# A minibinder for a rosid cullin neddylation domain

The surface this binder covers consists of a target helix, the loop after it and the start of the next helix. Valines and an isoleucine make part of it hydrophobic, while glutamines, serines and lysines offer polar and charged groups. The target is a cullin neddylation domain-containing protein from rosids, possibly represented here by a single domain.

Target sequence: MRRIKIPLPPVDERKKASEDVDKDRRYETDAAIVRIIKGRRVLGYQQLVSECVQKLSLIFKPDIKEIKKRIKDLITREYLERDKENPTMFRYLA

Starting binder, 66 residues: PSAREIAEIKLAQFKKIMKKLREQGNEEAANQYRSAFILKFVSFILENFSDEELEEVGDKFMEALQ

This is the structural model for those sequences.
Amino acid sequence: MRRIKIPLPPVDERKKASEDVDKDRRYETDAAIVRIIKGRRVLGYQQLVSECVQKLSLIFKPDIKEIKKRIKDLITREYLERDKENPTMFRYLA
Amino acid sequence: PSAREIAEIKLAQFKKIMKKLREQGNEEAANQYRSAFILKFVSFILENFSDEELEEVGDKFMEALQ
Repeated sequence: MRRIKIPLPPVDERKKASEDVDKDRRYETDAAIVRIIKGRRVLGYQQLVSECVQKLSLIFKPDIKEIKKRIKDLITREYLERDKENPTMFRYLA
Repeated sequence: PSAREIAEIKLAQFKKIMKKLREQGNEEAANQYRSAFILKFVSFILENFSDEELEEVGDKFMEALQ
């Protein structure tokens, strides 16, 4: 009777799997931010972060530091900007 | 009291109220309270914590949301 061997996954495969999860979470976070600001058109920073937390908490454990990072990146990529008339607010850019 | 101590008190009270609402089966009230708390707590930690301080309080916040 031969024993069935199941090889342990290589370290590279475990690292790739972790990177894939991180990419999926970044995608979901970006999508949530864009969906929120697109629907609201103009929204305060704290409200944007709060709604992102609320939406993502149904899917995975959101990270507020990551949400802030994604908002900053999306501003740099011109998906949203600080509103000129009310600087506490952000505006969707098409 | 420090911003960290205030945050922990707020999270403890949130968990108590959520537990009571869920035990009563009042999901509408629980959802409304949860949403209102998230907005207030996010506002508080964004105003009072640096990015470096956010990691630990953020973890506790997310655990309380589960």

Every structure and binding effect described here is computed rather than measured.

The binder's second helix lays Ile38, Leu39, Val42 and Leu46 along the target helix that carries Val49, Ser50 and Val53. Its third helix brings Phe61 and Met62 against target Val53 and Ile64, and pairs Asp51 with target Lys68. Each step makes changes to the parent sequence, meaning the best binder so far.

## Tyr38 and Met46

Carrying isoleucine 38 to tyrosine and leucine 46 to methionine, the binder is predicted to be greatly impaired relative to the parent sequence. Its Ile38 originally rests against target Ser50, Val53 and Gln54, and Leu46 against target Tyr45, Gln46, Val49 and Lys68. The variant cannot be placed reliably. Tyrosine may be too bulky, or methionine too flexible, and neither is kept.

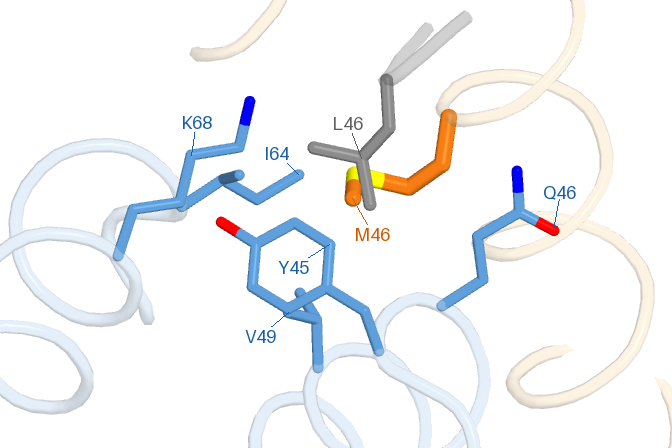
Leucine 46 to methionine near target Tyr45, Val49 and Lys68, with the old side chain gray, the new one orange and target residues blue. Dashes in these pictures mark polar contacts in a single prediction; the text follows the consensus of the predictions, so the two can differ.

## Gly35 and Trp46

Changing serine 35 to glycine and leucine 46 to tryptophan renders the modelled binder far less sticky. Its Ser35 only grazes target Gln54, but glycine could loosen the second helix, and tryptophan could overfill leucine's site. No dependable complex emerges to separate these possibilities.

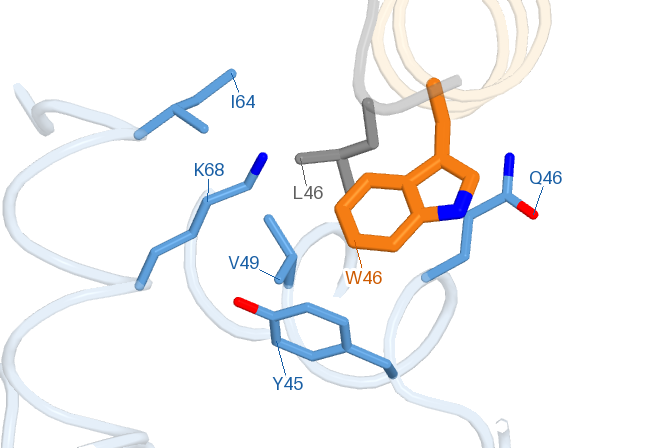
Leucine 46 to tryptophan near target Tyr45, Val49 and Lys68.

## Ala38 and Tyr47

For isoleucine 38 to alanine with glutamate 47 to tyrosine, the predicted call is far worse. The binder's placement becomes uncertain. Alanine probably covers too little of target Val53, and tyrosine may forfeit glutamate's hydrogen bond to target Gln46.

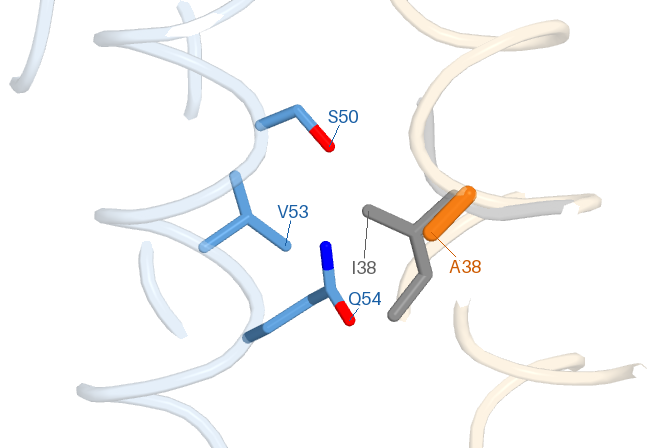
Isoleucine 38 to alanine near target Ser50, Val53 and Gln54.

## Gln39 and Asn63

With leucine 39 to glutamine and glutamate 63 to asparagine, the computed interaction gains strength over the parent sequence. Where binder Leu39 lies against target Gln47 and Ser50, with a backbone hydrogen bond to the latter, Gln39 hydrogen-bonds to Gln47. On the binder's third helix, Asn63 bonds to target Lys61, whereas glutamate has no steady partner. Binder Ser35 also gains a backbone hydrogen bond to target Gln54. Amides seem to suit these polar margins, and both changes are carried forward.

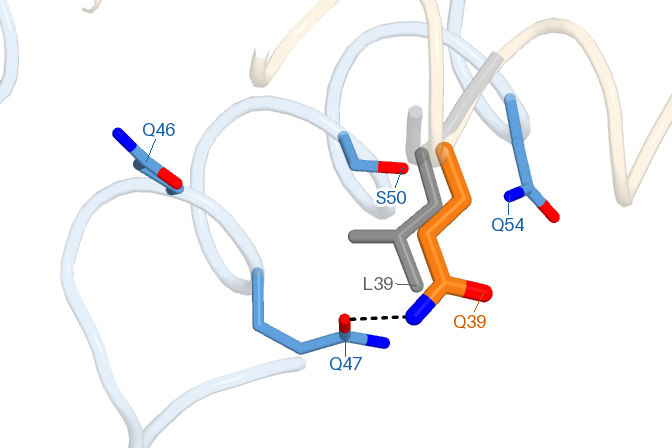
Leucine 39 to glutamine near target Gln47, Ser50 and Gln54.

## Trp38 and Trp51

Carrying isoleucine 38 to tryptophan and aspartate 51 to tryptophan, the binder is severely impaired in predicted binding. No trustworthy arrangement is found. A large ring may not fit against target Val53 and Gln54, and the second change removes the charge that pairs with target Lys68.

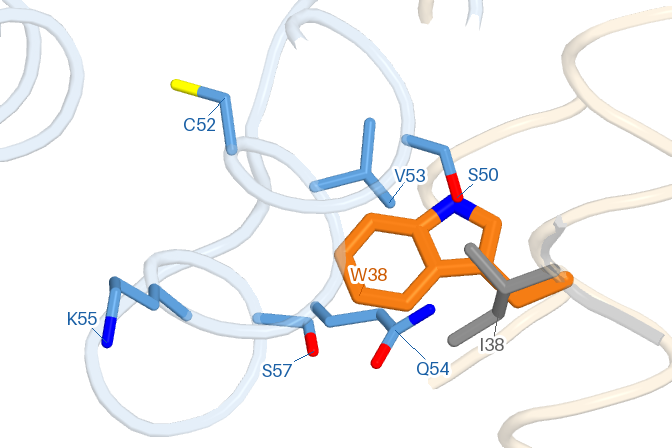
Isoleucine 38 to tryptophan, laid onto the earlier design's pose, near target Ser50, Val53, Gln54 and Ser57.

## Gln47 and Glu51

Changing glutamate 47 to glutamine and aspartate 51 to glutamate is expected to make the binder less sticky. Its Gln47 only brushes target Gln46, losing the hydrogen bond. The longer Glu51 keeps the salt bridge to target Lys68 and adds one to target Lys72, so an extra ion pair does not guarantee a better prediction.

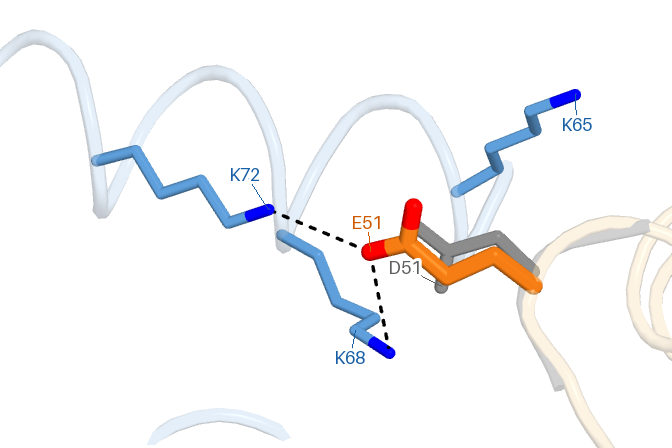
Aspartate 51 to glutamate near target Lys65, Lys68 and Lys72.

## Pro46 and Leu61

For leucine 46 to proline with phenylalanine 61 to leucine, the computed call is worse. Both positions lose their packing: Pro46 merely skims target Gln46, and Leu61 target Ile64. Binder Ile45 leaves target Ile64, and the hydrogen bonds of binder Ser35 and Ser43 disappear. New backbone bonds to target Gln46 and Lys68 apparently fail to compensate. Proline, which lacks a backbone NH, may also distort the helix.

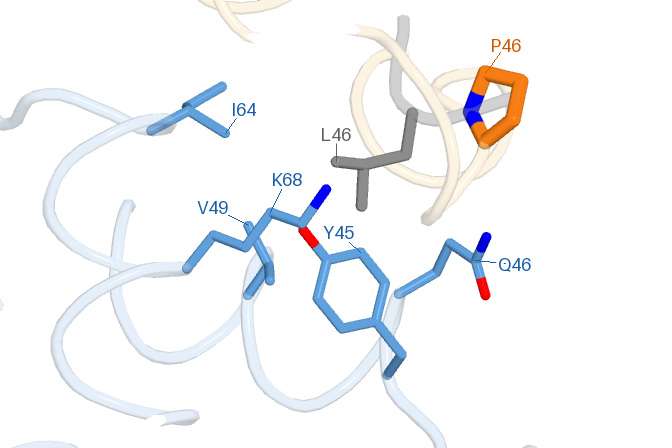
Leucine 46 to proline near target Tyr45, Gln46 and Val49.

## Ser38 and Glu63

With isoleucine 38 to serine and asparagine 63 to glutamate, the predicted interaction loses much of the parent sequence's strength. The model settles on no reliable binding geometry. Small, polar serine is probably a poor cover for target Val53, and restoring glutamate may sacrifice the hydrogen bond to target Lys61.

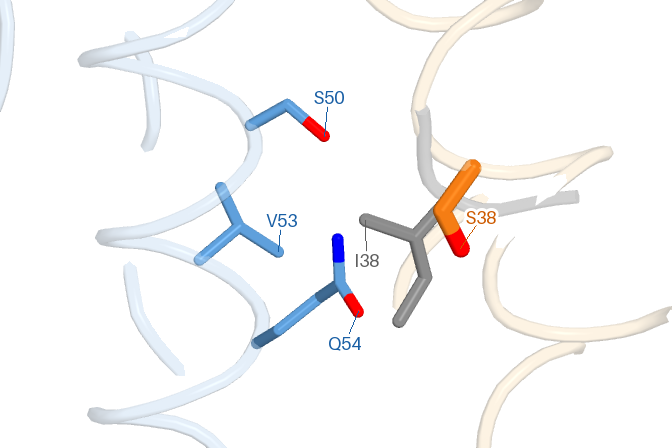
Isoleucine 38 to serine near target Ser50, Val53 and Gln54.

## Glu46 and Ala59

Carrying leucine 46 to glutamate and aspartate 59 to alanine, the binder is greatly impaired in modelled binding. Its Glu46 forms a salt bridge with target Lys68 but gives up leucine's contact with target Val49. Ala59 loses aspartate's bridge to target Lys61, and hydrogen bonds to target Gln46 and Gln54 also go. Putting a charge in a partly hydrophobic site may cost more than the new pairing returns.

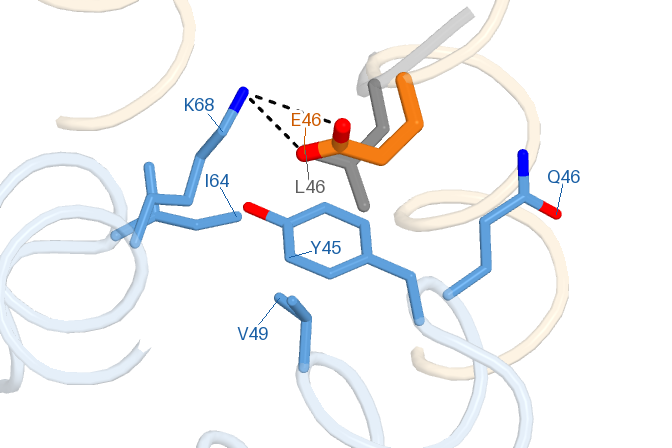
Leucine 46 to glutamate near target Tyr45, Val49 and Lys68.

## Glu51 and Trp62

Changing aspartate 51 to glutamate and methionine 62 to tryptophan leaves predicted stickiness about the same. Binder Trp62 stays with target Lys61 and Pro62 but trades target Val53 and Ile64 for Ser57 and Phe60. Binder Glu51 retains its bridge and also lies against target Lys65. Elsewhere, binder Val42 reaches target Val53, while contacts with target Tyr45, Lys61 and Ile64 thin out. Gains and losses appear to cancel, and the parent sequence stays.

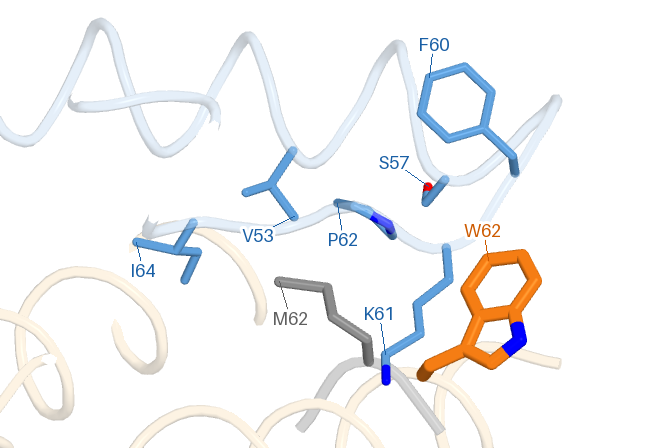
Methionine 62 to tryptophan near target Ser57, Phe60, Lys61 and Pro62.

## Leu39 and Asn47

For glutamine 39 to leucine with glutamate 47 to asparagine, the predicted call is worse. Leucine recovers its original contacts, but the hydrogen bonds to target Gln47 and Gln54 vanish. Binder Asn47 still bonds to target Gln46, with less packing. This fits a preference for glutamine at binder position 39 without isolating it.

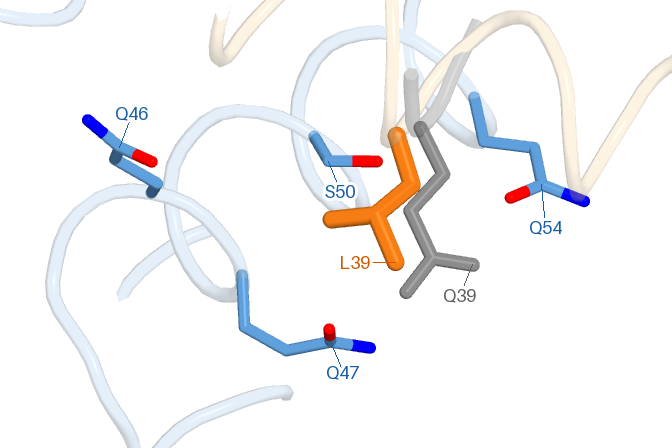
Glutamine 39 to leucine near target Gln47, Ser50 and Gln54.

## Val38 and Gln59

With isoleucine 38 to valine and aspartate 59 to glutamine, the modelled interaction loses strength against the parent sequence. Valine preserves contact with target Val53 and Gln54, but neutral glutamine loses the salt bridge to target Lys61. Either the missing charge or valine's smaller surface could be responsible.

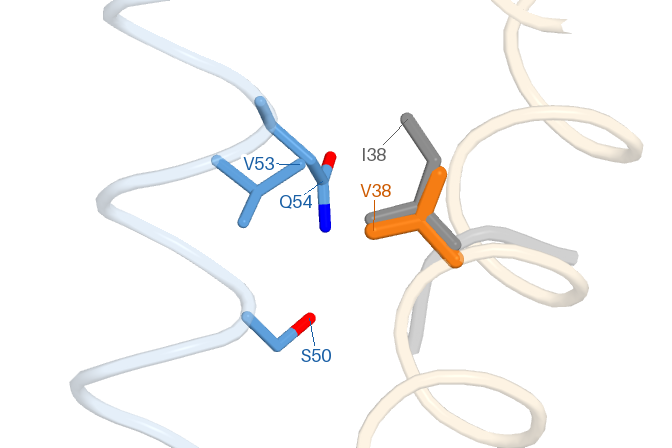
Isoleucine 38 to valine near target Ser50, Val53 and Gln54.

## Leu61 and Met65

Carrying phenylalanine 61 to leucine and leucine 65 to methionine, the binder is impaired in computed binding. Its Phe61 spans target Val53 and Ile64, whereas Leu61 holds neither, and binder Ile45 again leaves Ile64. Binder position 65 makes only glancing contact either way. The aromatic ring seems to provide reach that leucine lacks.

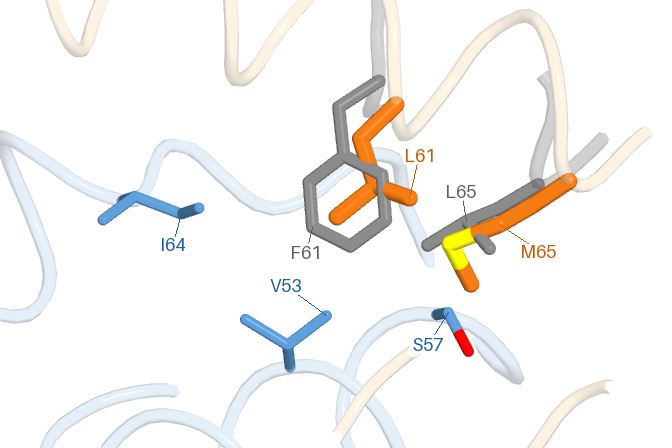
Phenylalanine 61 to leucine and leucine 65 to methionine near target Val53, Ser57 and Ile64.

## Phe42 and Gln62

Changing valine 42 to phenylalanine and methionine 62 to glutamine is predicted to make the binder far less sticky. The variant has no well-defined position on the target. Phenylalanine may crowd valine's place against target Val49 and Ser50, while glutamine may be too polar for methionine's place by target Val53, Pro62 and Ile64.

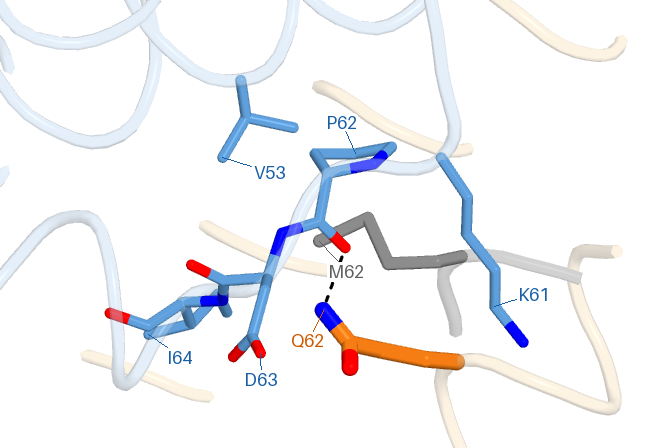
Methionine 62 to glutamine near target Val53, Lys61, Pro62 and Ile64.

## Ala43 and Asp55

For serine 43 to alanine with glutamate 55 to aspartate, the computed call is better. Alanine gives up serine's hydrogen bond to target Gln46. Binder Asp55 forms a salt bridge with target Lys65 where glutamate has no lasting contact, and binder Leu54 settles against the same lysine. The gain may come from these contacts, from alanine's preference for helices, or from both. The two changes join the parent sequence.

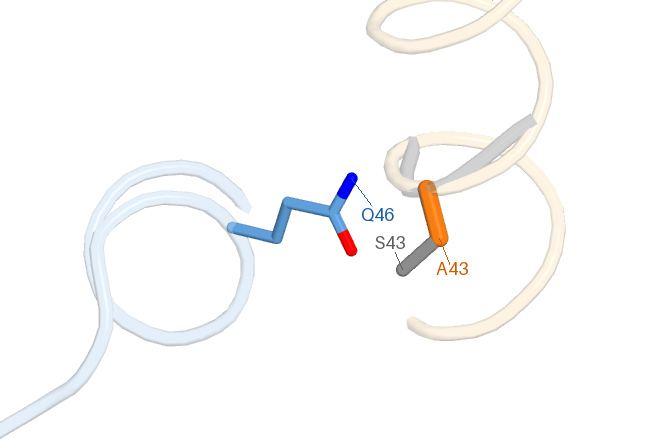
Serine 43 to alanine near target Gln46.

## Ser43 and Glu51

With alanine 43 to serine and aspartate 51 to glutamate, the predicted interaction loses strength. Serine regains its hydrogen bond to target Gln46 and glutamate keeps the bridge to target Lys68, but binder Ser35 loses its backbone bond to target Gln54. Contacts at the changed positions do not explain the decline.

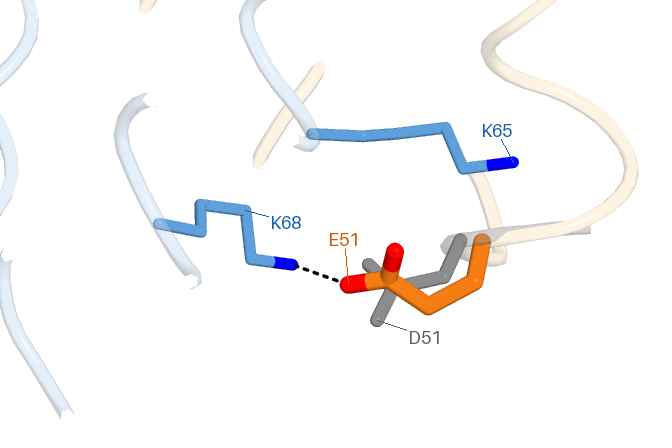
Aspartate 51 to glutamate near target Lys65 and Lys68.

## Asp47 and Ile62

Carrying glutamate 47 to aspartate and methionine 62 to isoleucine, the binder is essentially unchanged in predicted binding. Aspartate maintains the hydrogen bond to target Gln46. Isoleucine touches target Lys61 and Pro62 but no longer Val53 or Ile64, and binder Asp59 loses its salt bridge. The contacts leave this tolerance unexplained, and neither change is kept.

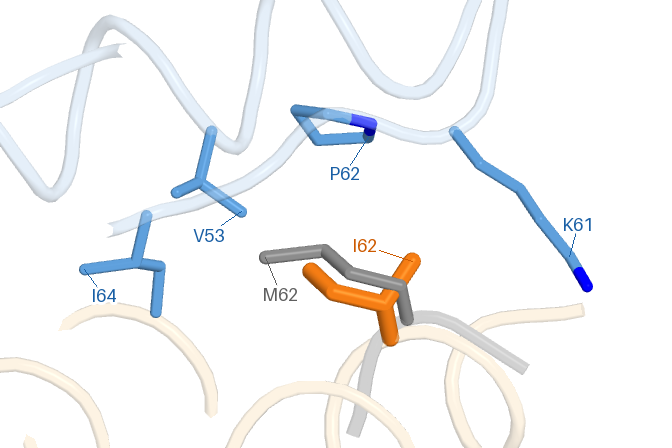
Methionine 62 to isoleucine near target Val53, Lys61, Pro62 and Ile64.

## The resulting binder

The best design combines leucine 39 to glutamine, serine 43 to alanine, glutamate 55 to aspartate and glutamate 63 to asparagine. It is predicted to bind far better than the starting binder, with a confidently modelled interface.

Final sequence: PSAREIAEIKLAQFKKIMKKLREQGNEEAANQYRSAFIQKFVAFILENFSDEELDEVGDKFMNALQ

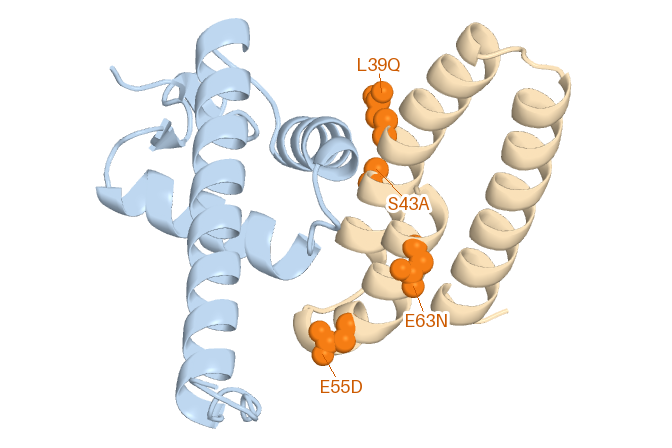
The whole final complex, with the target pale blue, the binder pale orange and side chains that differ from the start as orange spheres.

## What this target wants from a binder

The predictions favor a closely fitted hydrophobic center over target Val49, Val53 and Ile64. The binder supplies it through branched aliphatic side chains at Ile38, Val42, Ile45 and Leu46, an aromatic ring at Phe61, and Met62. Position 62 appears the most adaptable of those varied, since designs with tryptophan or isoleucine there hold level.

Around this center, the predictions favor acids facing the target's lysines: binder Asp51 with Lys68, Asp55 with Lys65 and Asp59 with Lys61. They also favor amides at binder positions 39 and 63 for target Gln47 and Lys61, along with an acid at 47 and alanine at 43 beside target Gln46. Because the changes come in pairs, each single-position preference remains an inference.

The predictions argue against large rings at binder positions 38, 42 and 46, smaller side chains at 38 and 61, proline or glutamate at 46, and loss of the acid at 51 or 59. Both predicted gains come from adjusting the polar margins while leaving the hydrophobic center intact.